The target is the bacterial RsbT antagonist protein RsbS.

Target sequence: MKSKVVPTIKLYDYLLVPIQIELDDNTVERLQMQILHEIHENDVRGIIIDVSMVDVIDSYISFVLSETAGMAKAMGCHTVLCGIQPQVALTLAQMGIRLKDIITARSLEDAIDILDELE

Starting binder: MTLEEKTQKLISLYQQGKTQDNPEFNKLKEEVKKEAKKEESPWAQIVLIAVDFIEKKVEEEKKKQQ

The predicted pose of the binder on its target:
């Protein structure tokens, strides 16, 4: 299966996953499969998901992202989410939606620093 | 009240427009900021982003009234 959802970039021992499409139930499930495949294939120790272009993260999308992070962690790979838009953060905080197993960062630079310190 | 409960109430007040003229809003805002900075968790980072957004929006409305 070659339906890649997003391009990815290997950066050090990390995989950068810039989300440049609208996330809905279908695309987030496909993204999960892509990320888990690439962790296995590229022997990465960290995933940086950049959501700076994502306008909406609802409870189901949050669940799938958190599930993906938990599976990645079981594979020895930490997950950092960066670039959460202010409106998305407001919604997550208002609804009490937590991103389980996901570390948050303000920027790609911060995400890299966080992952370096976990080593 | 927990940080989560304070945050939810703060956001509710914001959405009702009960902001800079409301003592409860101002008190909760400062409590939420202080507690989130102390907690230093992934949840607390989301809370701080949300509060920063709220502060910027309240300031923008204040300038429009000038």

All structures here are computed, so every effect on binding is a prediction, not a measurement.

## Variant 1: Pro42 to Met

The binder mutation modeled here is Pro42 to Met, and it appears to impair binding. In helix 3, Pro42 rests against target Ile103, and its backbone hydrogen-bonds to target Thr104. Methionine yields no reliable bound structure, perhaps because it is too long for the space. The start remains the running best.

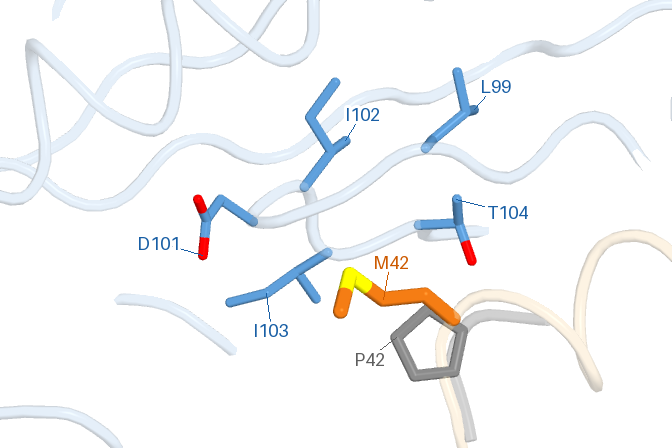
Pro42 to Met, with the old side chain gray, the new one orange, and target residues, including Ile103 and Thr104, blue. These views use one predicted model apiece and draw its polar contacts as dashes; some don't hold up in repeat predictions, and the text doesn't count them.

## Variant 2: Pro42 to Ala

Once Pro42 becomes Ala, the binder is predicted to grip far more tightly. Alanine only grazes target Leu99, Ile102 and Thr104, and binder Ile46 loses its contact with that threonine, so the contacts do not explain the gain. A small residue that favors helices may simply fit better. Ala42 is carried forward.

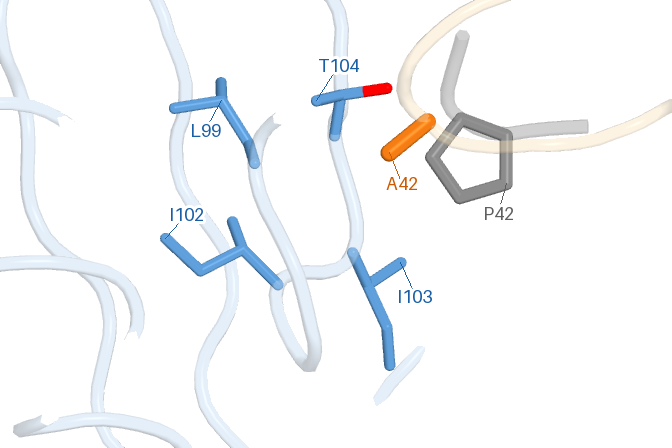
Pro42 to Ala beside target Leu99, Ile102 and Thr104.

## Variant 3: Glu40 to Arg

Glu40 to Arg is expected to make a far worse binder. Neither residue holds a steady target contact from this loop. Elsewhere, binder Ala42 gains a backbone hydrogen bond to target Thr104, while binder Ile46 loses target Ile84, which may reflect poorer seating of helix 3.

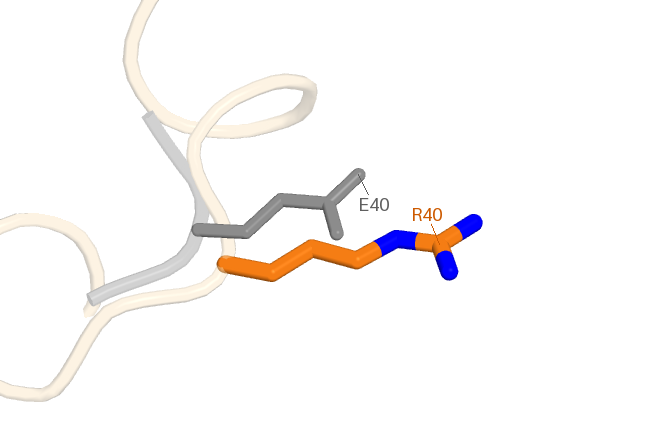
Glu40 to Arg, with no target residue close enough to draw.

## Variant 4: Glu4 to Thr, Ala42 to Lys

With Glu4 to Thr and Ala42 to Lys, predicted affinity falls sharply, and no dependable complex emerges. Threonine cannot keep the salt bridge from helix 1 to target Arg98, and lysine brings length and charge near target Leu99 and Ile102. Either could be responsible.

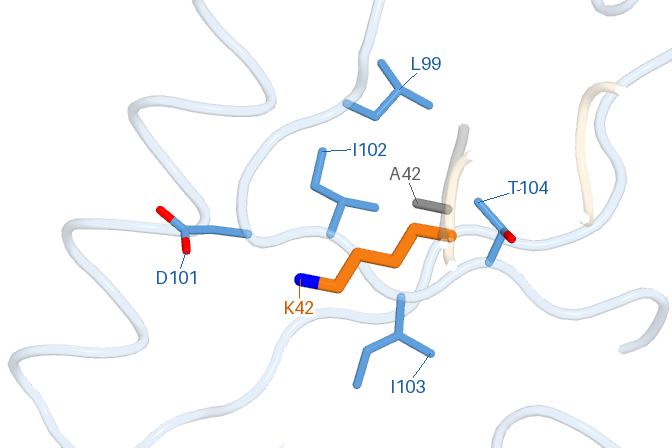
Ala42 to Lys near target Leu99, Asp101 and Ile102.

## Variant 5: Trp43 to Met, Val47 to Trp

Against the running best, Trp43 to Met with Val47 to Trp is modeled as far weaker. In helix 3, Trp43 covers target Leu92, Ala93, Gly96 and Arg98, while Val47 just brushes target Ala93. The variant cannot be placed with confidence, suggesting that a ring one turn along is no substitute.

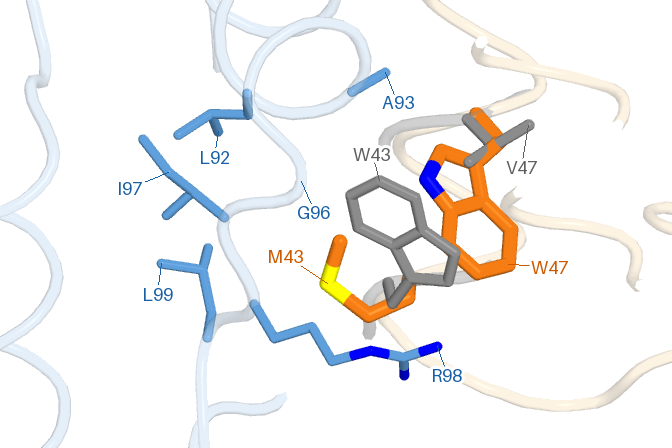
Trp43 to Met and Val47 to Trp near target Leu92, Ala93 and Arg98.

## Variant 6: Gln8 to Ile, Phe53 to Asp

Modeled together, Gln8 to Ile and Phe53 to Asp appear to impair binding severely, leaving the binding mode uncertain. Isoleucine in helix 1 cannot reproduce glutamine's hydrogen bond to the backbone of target Gln94. Aspartate in helix 3 puts charge where a ring lay against nonpolar target Pro86 and Leu90. Both changes plausibly contribute.

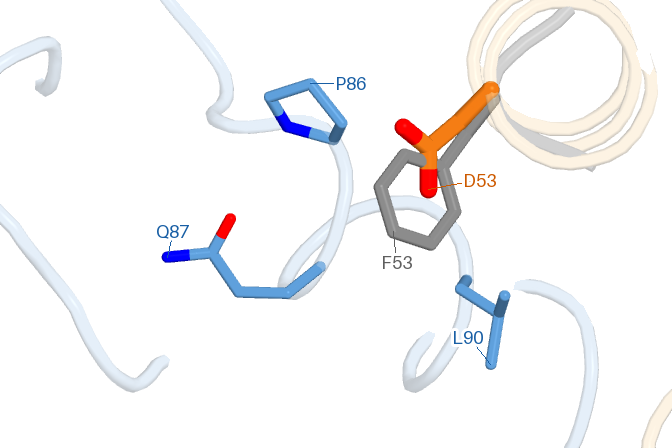
Phe53 to Asp beside target Pro86, Gln87 and Leu90.

## Variant 7: Ile46 to Leu

Once Ile46 becomes Leu, the binder is expected to hold far more loosely. From helix 3, Ile46 nestles among target Ile84, Ala89, Leu92 and Leu99. Leucine has the same size but branches differently, and it gives no convincing complex. This patch therefore seems to select for shape as well as hydrophobicity.

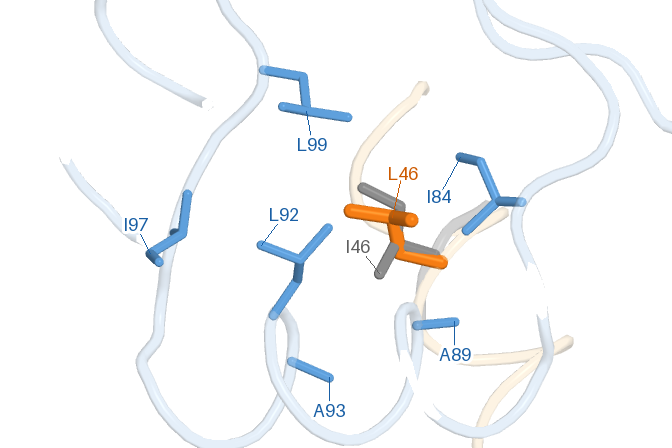
Ile46 to Leu among target Ile84, Ala89, Leu92 and Leu99.

## Variant 8: Tyr14 to Met, Glu40 to Arg

Tyr14 to Met with Glu40 to Arg is predicted to make a better binder. Neither old residue steadily engages the target. Now Met14 in helix 1 lies against target Leu90, and Arg40 forms a salt bridge with target Glu117. Binder Gln45 and Ile46 gain contacts with target Thr104, while binder Gln8 loses its hydrogen bond and Ile11 its packing.

Arg40 alone fares badly in Variant 3, so Met14 makes the difference, possibly by shifting how the binder sits. Whether methionine would help alone is untested. Both mutations join the running best.

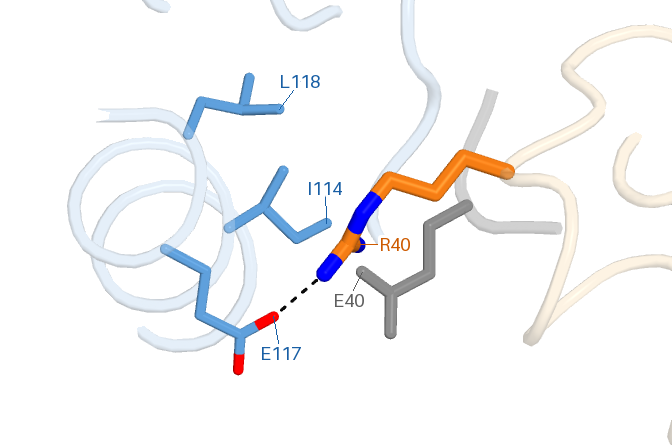
Glu40 to Arg near target Ile114, Glu117 and Leu118, with the old binder laid onto the new pose.

## Variant 9: Ile11 to Val, Gln45 to Asn

With Ile11 to Val and Gln45 to Asn, computed affinity rises. Each side chain shortens but keeps its role: Val11 in helix 1 skims target Ala93, and Asn45 in helix 3 hydrogen-bonds to target Thr104. Binder Ile46 loses its contact with that threonine. The contacts offer no clear reason for the gain, and both mutations are kept.

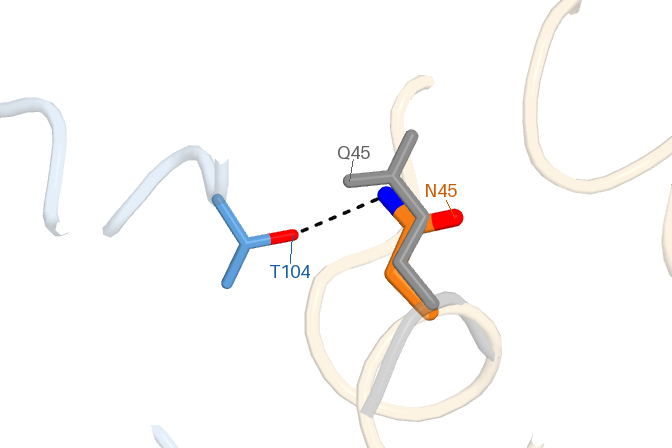
Gln45 to Asn beside target Thr104.

## Variant 10: Ala42 to His, Val47 to Ile

Compared with the running best, Ala42 to His with Val47 to Ile is predicted to be far weaker. Both enlarge residues that lightly touch the target, near its Leu99 and Ala93 respectively. No trustworthy complex results, so light contact may not mean spare room.

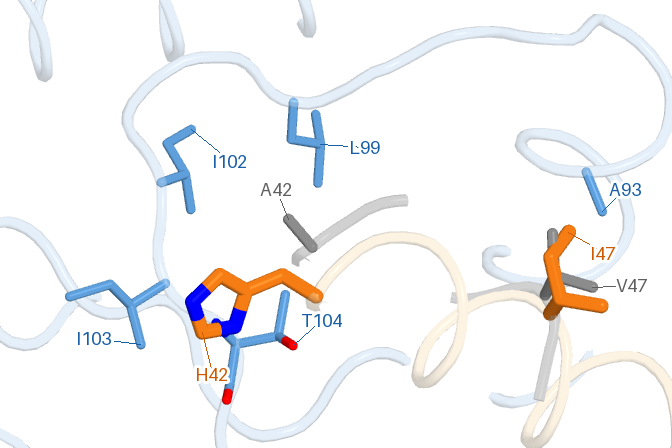
Ala42 to His and Val47 to Ile near target Ala93, Leu99 and Ile102.

## Variant 11: Gln15 to Asn

When Gln15 to Asn is modeled, binding appears essentially unaffected. In helix 1, a glancing contact with target Gln94 becomes a hydrogen bond. Such bonds compete with water, which may cancel the benefit. The running best keeps Gln15.

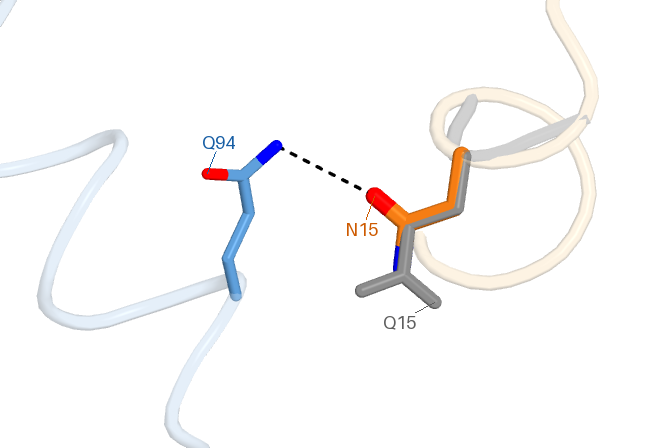
Gln15 to Asn beside target Gln94.

## Variant 12: Trp43 to Leu, Phe53 to Gln

Once Trp43 becomes Leu and Phe53 becomes Gln, the predicted grip is far looser, with no well-defined bound arrangement. Leucine offers less surface to target Leu92 and Ala93, and polar glutamine probably suits target Pro86 and Leu90 poorly. The two costs cannot be separated.

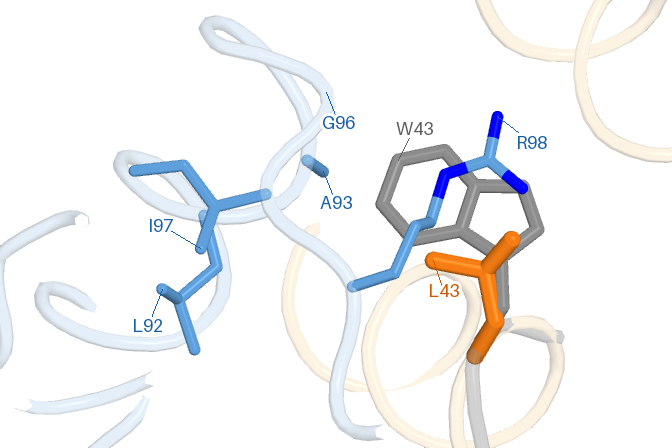
Trp43 to Leu, laid onto the earlier pose, near target Leu92, Ala93 and Arg98.

## Variant 13: Gln15 to Arg, Asn45 to Gly

Gln15 to Arg with Asn45 to Gly is expected to give a far worse binder. Arginine gains a hydrogen bond to target Gln94, while glycine gives up the one to target Thr104. Glycine may also destabilize helix 3, though neither mutation is tested alone.

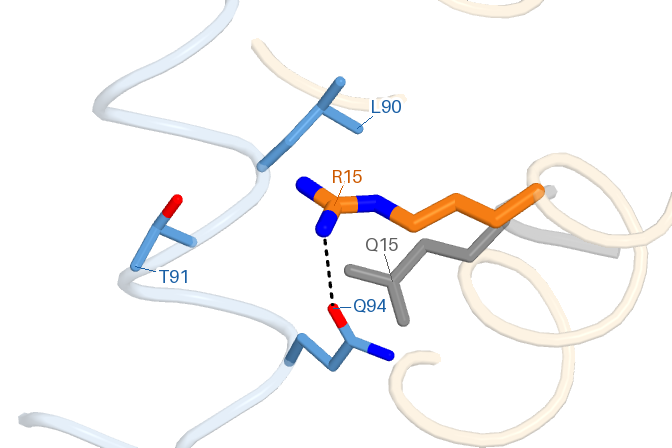
Gln15 to Arg near target Leu90, Thr91 and Gln94, with the old binder laid onto the new pose.

## Variant 14: Phe53 to Asn

With Phe53 to Asn, predicted affinity falls. The ring spans target Pro86, Gln87 and Leu90, whereas asparagine reaches only the proline. The lost nonpolar coverage is the likely cause.

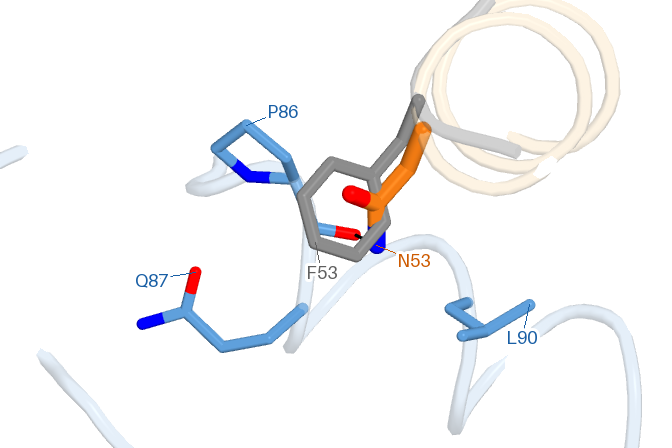
Phe53 to Asn beside target Pro86, Gln87 and Leu90.

## Variant 15: Trp43 to Glu, Ile49 to Leu

Against the running best, Trp43 to Glu with Ile49 to Leu is computed to be far weaker. Leu49 in helix 3 keeps the contact with target Ala89, while Glu43 trades broad packing for a salt bridge to target Arg98. The charge pair probably cannot replace the ring, although leucine may share the blame.

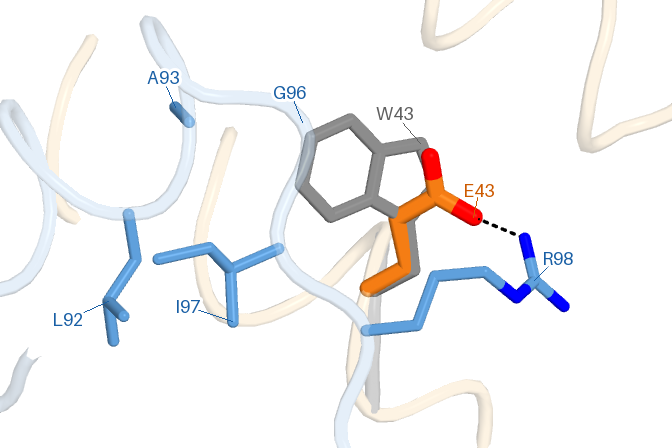
Trp43 to Glu near target Leu92, Gly96 and Arg98.

## Variant 16: Ile46 to Phe, Ala50 to Lys

The modeled pair Ile46 to Phe and Ala50 to Lys appears to weaken binding greatly, and its placement is unresolved. Phenylalanine may overfill the patch that isoleucine occupies. Lysine adds bulk and charge where Ala50, in helix 3, sits against target Ala89 and Leu90.

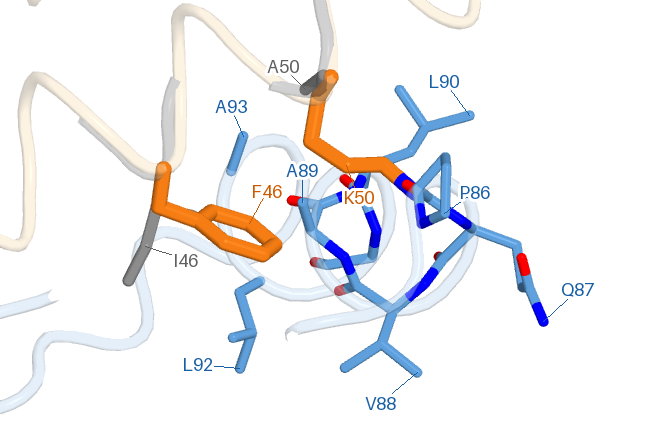
Ile46 to Phe and Ala50 to Lys, laid onto the earlier pose, near target Ala89, Leu90 and Leu92.

## Variant 17: Val47 to Pro, Ala50 to Tyr

Once Val47 becomes Pro and Ala50 becomes Tyr, the binder is expected to hold much more loosely. No credible complex is found. Proline may kink helix 3 near target Ala93, and tyrosine may collide with target Ala89 and Leu90.

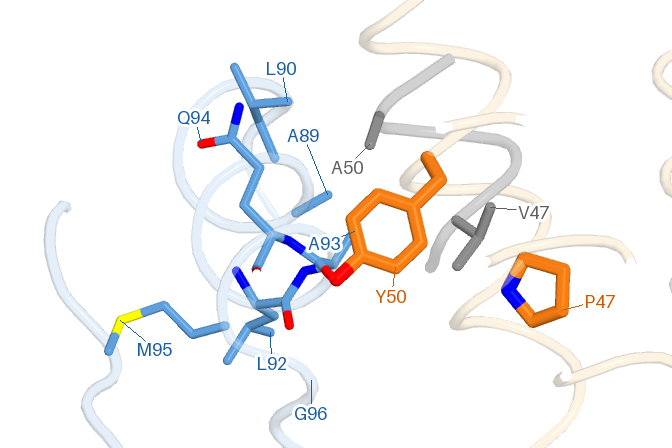
Val47 to Pro and Ala50 to Tyr, laid onto the earlier pose, near target Ala89, Leu90 and Ala93.

## Variant 18: Ala42 to Ile, Ile49 to Lys

Ala42 to Ile with Ile49 to Lys is predicted to make a far poorer binder, with no reliable position on the target. Isoleucine may crowd target Leu99 and Ile102, while lysine puts a charged side chain in place of a nonpolar contact with target Ala89.

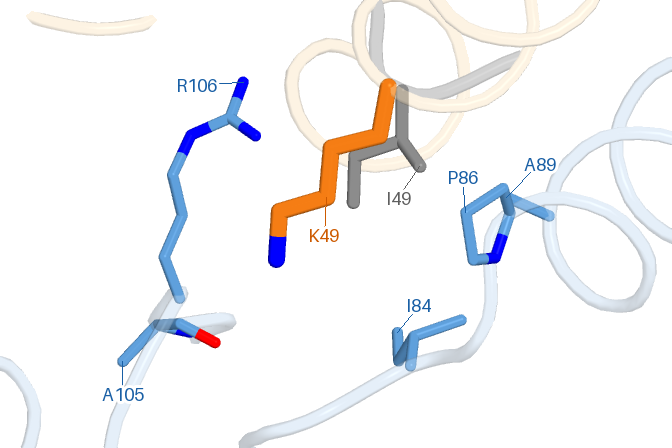
Ile49 to Lys, laid onto the earlier pose, near target Pro86, Ala89 and Arg106.

## What the target wants

The best design overall is Variant 9: MTLEEKTQKLVSLMQQGKTQDNPEFNKLKEEVKKEAKKERSAWANIVLIAVDFIEKKVEEEKKKQQ

It carries Ile11 to Val, Tyr14 to Met, Glu40 to Arg, Pro42 to Ala and Gln45 to Asn. Its interface is modeled with confidence, and it is predicted to bind far better than the start.

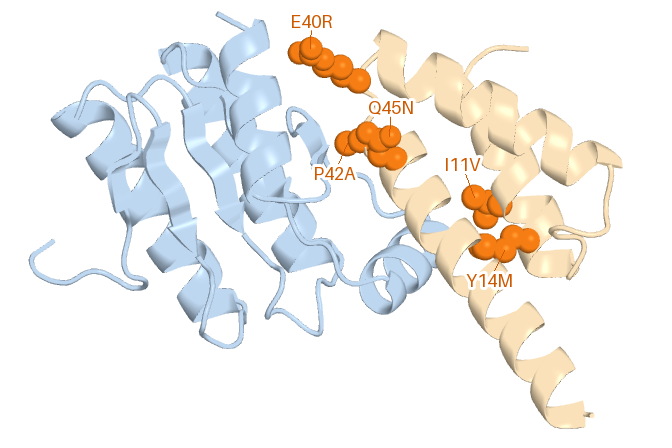
The final complex, with the target pale blue, the binder pale orange and the side chains that differ from the start as orange spheres.

The predictions favor a closely fitted nonpolar face on binder helix 3: aromatic rings at 43 and 53, isoleucine at 46, alanine at 42 and 50, and aliphatic side chains at 49 and 54. Together with binder Met14, these cover the target surface around Ala89, Leu90, Leu92 and Leu99.

Polar contacts surround this core. Binder Glu4, Arg40 and Asp52 pair with target Arg98, Glu117 and Arg106 respectively, and binder Asn45 hydrogen-bonds to target Thor104. Their individual worth is uncertain, and Arg40 is favored only alongside Met14.

The predictions disfavor losing either ring, replacing Ile46 even with leucine, or enlarging position 42. Paired mutations also caution against bulk at 47 or 50, charge within the nonpolar face, and glycine or proline inside helix 3.